# Side-chain preferences of a minibinder against a putative 3-methyladenine DNA glycosylase

Target, a putative bacterial 3-methyladenine DNA glycosylase: MKKRLPREFYSRRKKLPREFYIRPALIVAKDLLGKFIIRQWRGKKIIGKIVETEAYIGPQDKAAHSYNWRRTKRNEAEYLIGGHIYIYLVYGMYWQFNISTSFEGRPECVLIRALESVDTSSPRASGGLRRGVDNLRQHLSFNSSPQLGGLSVLRRSKLKVIPNGPGKLCQYLKLDKSFYGEDVVRGKKIWLADNAYKTKKSDIISAKRIGIDYAQEWARKPWRFYLKDNLFVSKK

Starting design, a 78-residue minibinder: MSRRERREVRRRMRKEFHELQDLFLELYEKDERAGPLHNKINGLVLIARSKKDPDVPEFERRYKELKKELEERIKALS

The site combined a target helix bearing Leu26, Ile27 and Lys30 with loops bearing the nonpolar Pro24, Ile57, Trp69 and Phe103 and the charged Arg106 and Glu108. The binder met this surface with helices 1 and 2. All structures and binding outcomes described here were computed, not measured.

## Helix 1 and binder His38

The predicted affinity conferred by L25W fell far below that of the starting design. Binder Leu25, in helix 1, had rested against target Ile57, whereas the tryptophan variant could not be placed reliably on the target. The indole may have been a poor fit for the available space.

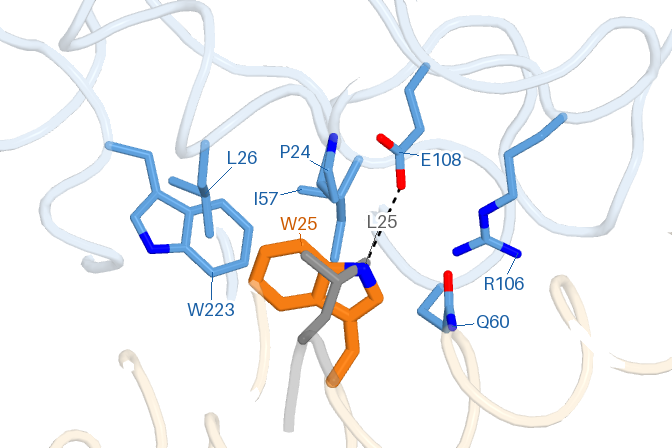
L25W, with the old side chain in gray, the new one in orange and target residues, including Ile57, Arg106 and Glu108, in blue. Throughout, dashed lines are the polar contacts of just the one model drawn; the discussion ignores those that don't recur across predictions.

The H38E variant seemed, in the model, to bind much less strongly than the starting design. Binder His38, in helix 2, had lain against target Arg23, Pro24 and Ile27, and glutamate left no dependable binding mode. A carboxylate probably suited this partly nonpolar patch less than a ring did, despite the nearby arginine.

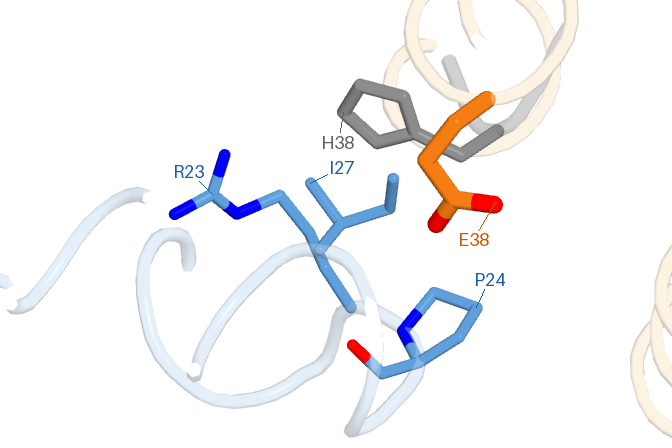
H38E beside target Arg23, Pro24 and Ile27.

For H18A, the result was a sharp deterioration in predicted binding. Binder His18, in helix 1, had packed against target Trp69, Phe103 and Arg106 and hydrogen-bonded to the arginine. Alanine offers neither a ring nor a polar side chain, which may explain why this variant's placement was uncertain.

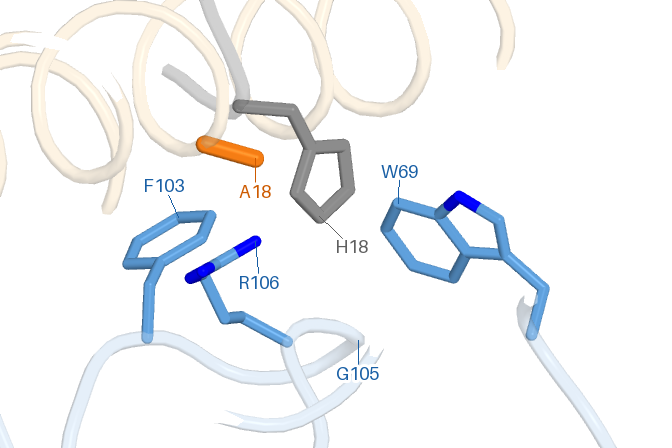
H18A among target Trp69, Phe103, Gly105 and Arg106.

L25F registered a large drop in computed affinity. The binder leucine's contact with target Ile57 gave way to a complex too uncertain to interpret. As with tryptophan, aromatic bulk alone apparently could not replace leucine in this design.

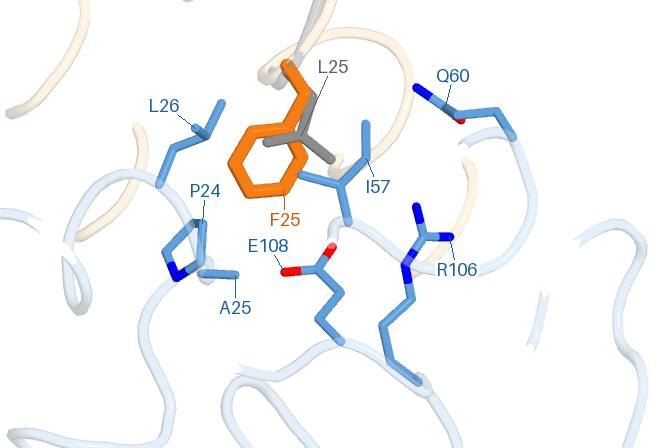
L25F laid onto the earlier design's pose, near target Pro24, Leu26, Ile57 and Glu108.

Q21V greatly weakened predicted affinity, so the starting design remained the best so far. Binder Gln21, in helix 1, had contacted target Pro24 and Arg106 and formed hydrogen bonds to Ser102 and Glu108. The variant had no well-defined pose, plausibly because the short, nonpolar valine side chain cannot make those bonds.

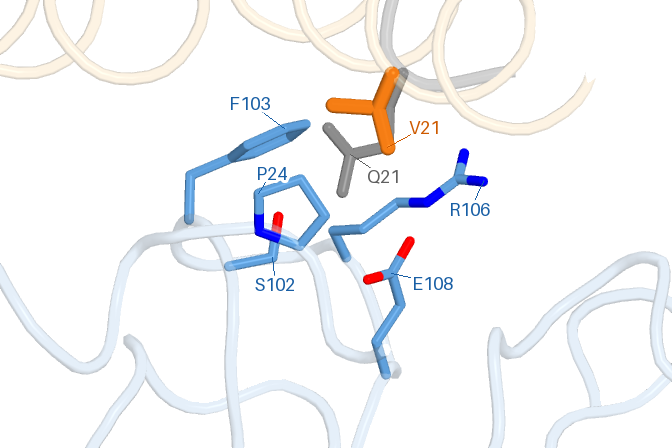
Q21V laid onto the earlier design's pose, near target Pro24, Ser102, Arg106 and Glu108.

## The loops at target Phe103 and Ile22

With F17L, modelled binding improved greatly over the starting design. Binder residue 17, in helix 1, packed against target Phe103 both before and after, so the contacts did not explain the gain. The smaller, more flexible leucine may have fitted that ring more comfortably. F17L was carried forward.

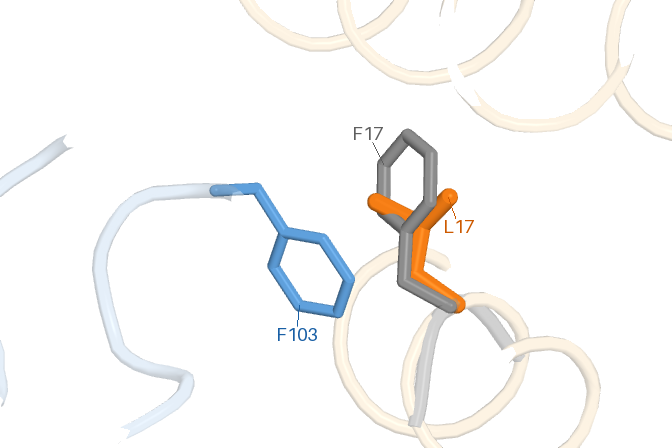
F17L against target Phe103.

The predicted affinity conferred by N42L exceeded that of the best design so far. In binder helix 2, both asparagine and leucine lay against target Ile22, but leucine was presumably the better match for a hydrocarbon side chain. Elsewhere, binder Asp22 gained packing with target Gln60, while binder Gln21 lost it with target Pro24, and binder His38 with target Arg23 and Ile27. The substitution was kept, making F17L+N42L the best design so far.

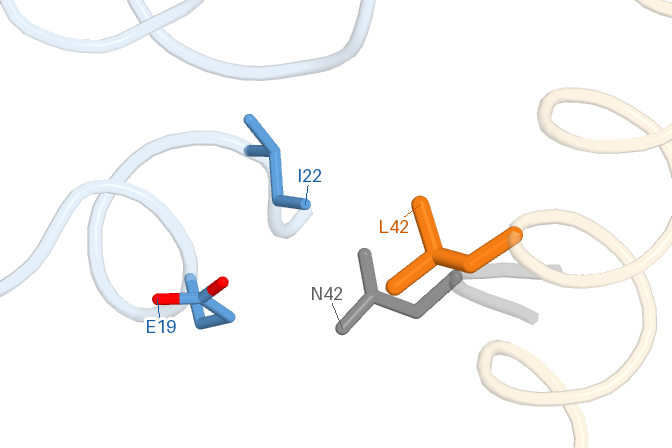
N42L beside target Glu19 and Ile22.

## Around target Arg106, Ile22 and Lys30

The L25E variant appeared in the prediction to bind less strongly than F17L+N42L. Binder Glu25 preserved leucine's contact with target Ile57 and added a salt bridge to Arg106, but it also sat close to target Glu108. Repulsion between the carboxylates, together with the cost of shedding water, may have outweighed the new ion pair.

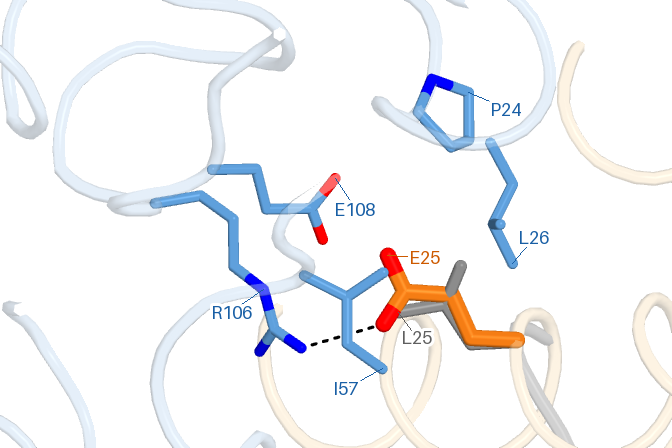
L25E among target Ile57, Arg106 and Glu108.

The outcome for L42D was a steep decline in predicted binding. Binder Leu42 had packed against target Ile22, which aspartate only grazed. Like the earlier comparison with asparagine, this suggested that the position favored a nonpolar side chain able to cover the isoleucine.

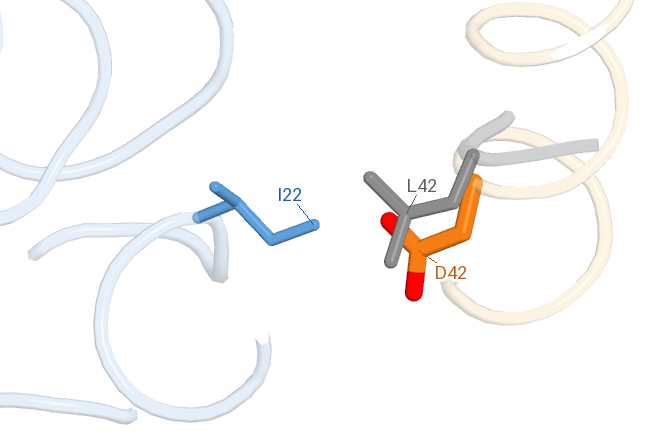
L42D beside target Ile22.

D22G moved computed affinity down from that of the best design so far. Binder Asp22, in helix 1, had formed a salt bridge with target Arg106 and had both packed against and hydrogen-bonded to Gln60. Glycine scarcely reached either residue, and binder His18 also lost a hydrogen bond to target Arg106. The loss of these polar contacts was a likely cause, although glycine's low helix propensity could have contributed.

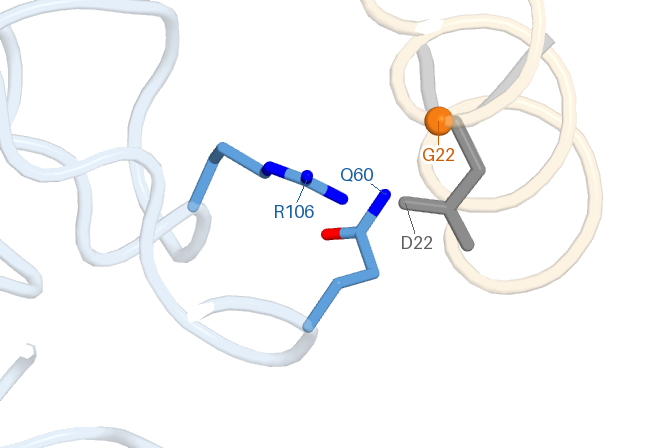
D22G near target Gln60 and Arg106.

E32P left predicted affinity about where it was and was not carried forward. Binder Glu32, in helix 2, had made a salt bridge with target Lys30, whereas proline had no consistent contact with the target. Packing returned between binder Gln21 and target Pro24 and between binder His38 and target Arg23 and Ile27, while binder Asp22 stopped packing against target Gln60. The salt bridge may have been worth little, or these shifts may have offset its loss.

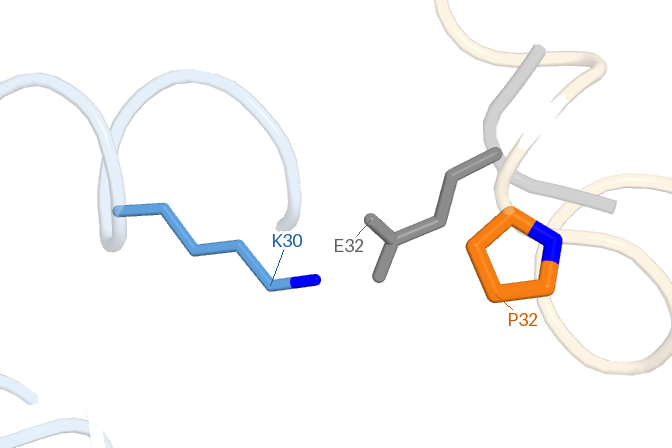
E32P near target Lys30.

## The surface around target Phe103

With I41A, modelled binding deteriorated markedly relative to F17L+N42L. Binder Ile41, in helix 2, had only brushed target Phe103, yet the smaller alanine packed against it, and the surrounding interface rearranged. Binder Gln21 gained a hydrogen bond to the backbone of target Ile22, and binder Gln21 and Tyr28 both gained packing with target Pro24. However, binder His18 lost its packing with target Phe103 and a hydrogen bond to Arg106, and binder Gln21 lost its bond to target Glu108. Isoleucine may therefore have mattered indirectly, by holding the binder in a geometry that supported those interactions.

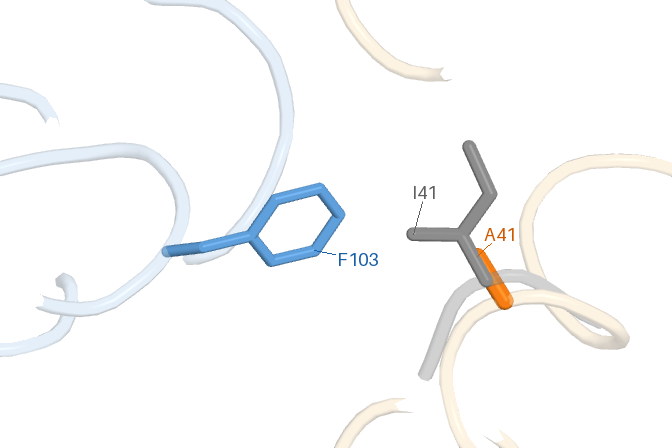
I41A beside target Phe103, with the old binder laid onto the new pose.

The predicted affinity conferred by H18A, now made in F17L+N42L, trailed that of the best design so far. Binder Ala18 still touched target Trp69 but lacked the histidine's packing with Phe103 and Arg106 and its hydrogen bonding to the arginine. The penalty was milder than in the starting design, perhaps because the improved interface could hold its position without these contacts.

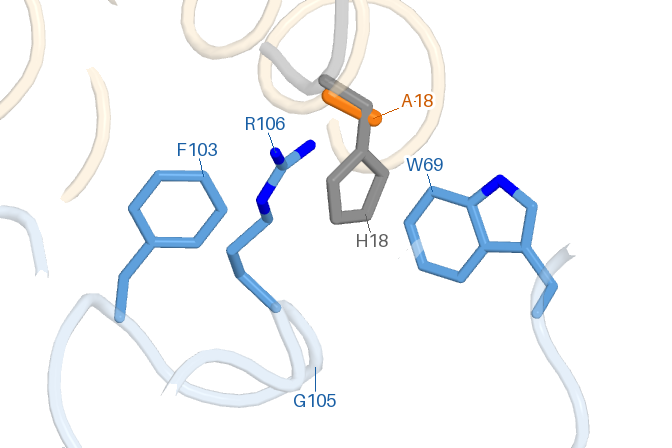
H18A with target Trp69, Phe103, Gly105 and Arg106.

## The target helix at Leu26

The Y28V variant seemed, by computation, to bind far less strongly than the best design so far. Binder Tyr28, in helix 1, had covered target Leu26 and Ile27, with which valine made only glancing contact. Binder His38 regained packing with target Arg23, evidently without compensating. Valine was probably too short to reach across to this hydrophobic patch.

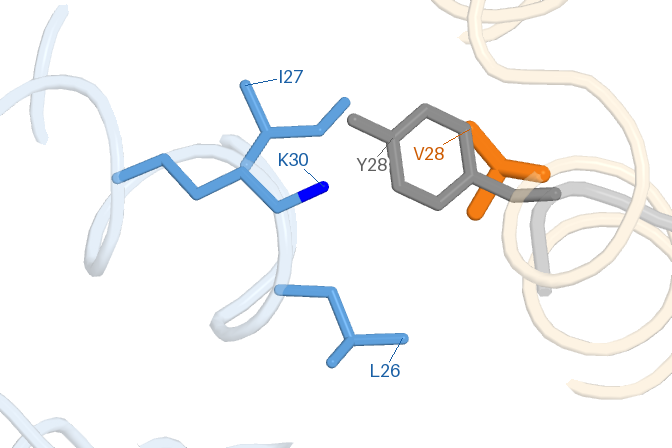
Y28V facing target Leu26, Ile27 and Lys30.

For L25Y, the result was better predicted binding than with F17L+N42L, and the substitution was kept. Binder Tyr25 retained leucine's contact with target Ile57, added packing with Pro24, Leu26 and Glu108, and hydrogen-bonded to Glu108 and the backbone of Ala25. Binder Gln21 again met target Pro24, and binder His38 met target Arg23 and Ile27, while binder Asp22 lost its packing with target Gln60.

Tyrosine's neutral hydroxyl may have satisfied polar groups that phenylalanine could not bond to and that tryptophan was the wrong shape to engage, without the repulsion of glutamate. Those other aromatic residues were tested before F17L and N42L were present, however, so the hydroxyl's contribution was not isolated.

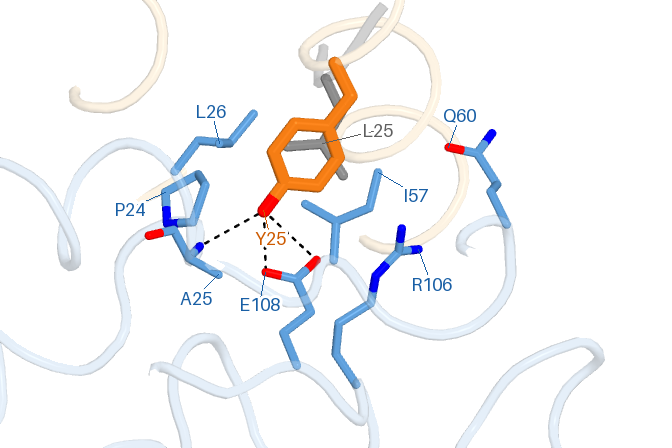
L25Y among target Pro24, Ala25, Leu26, Ile57 and Glu108.

## The interface as a whole

The best design overall was F17L+L25Y+N42L, which was predicted to bind far more strongly than the starting design, through a confidently modelled interface.

Its sequence: MSRRERREVRRRMRKELHELQDLFYELYEKDERAGPLHNKILGLVLIARSKKDPDVPEFERRYKELKKELEERIKALS

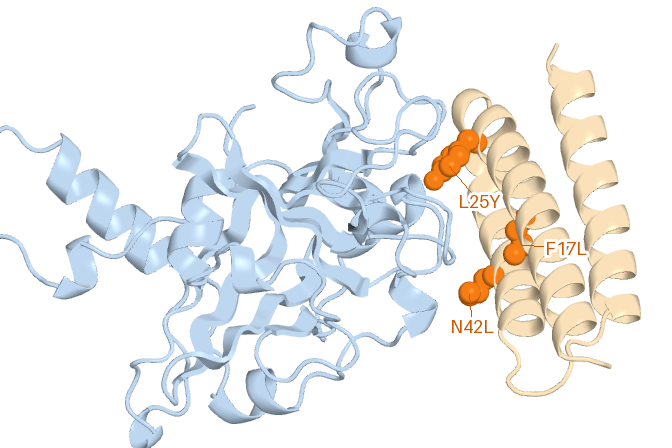
The final complex, with the target in pale blue, the binder in pale orange and the F17L+L25Y+N42L side chains as orange spheres.

The predictions favored a binder that combined fitted nonpolar packing with a polar network around target Arg106 and Glu108. For packing, they preferred binder Leu17 against target Phe103, binder Leu42 against target Ile22, and the large ring of binder Tyr28 over target Leu26 and Ile27. The network called for hydrogen-bonding side chains at binder His18 and Gln21 and an acid at binder Asp22, while binder Tyr25 supplied both packing and hydrogen bonds. Binder His38 and Ile41 were also worth retaining, whereas the salt bridge from binder Glu32 appeared dispensable.

On the binder, the predictions disfavored shortened side chains at positions 18, 21, 22, 28 and 41, acidic residues at 25, 38 and 42, and, at least in the starting design, phenylalanine or tryptophan at 25.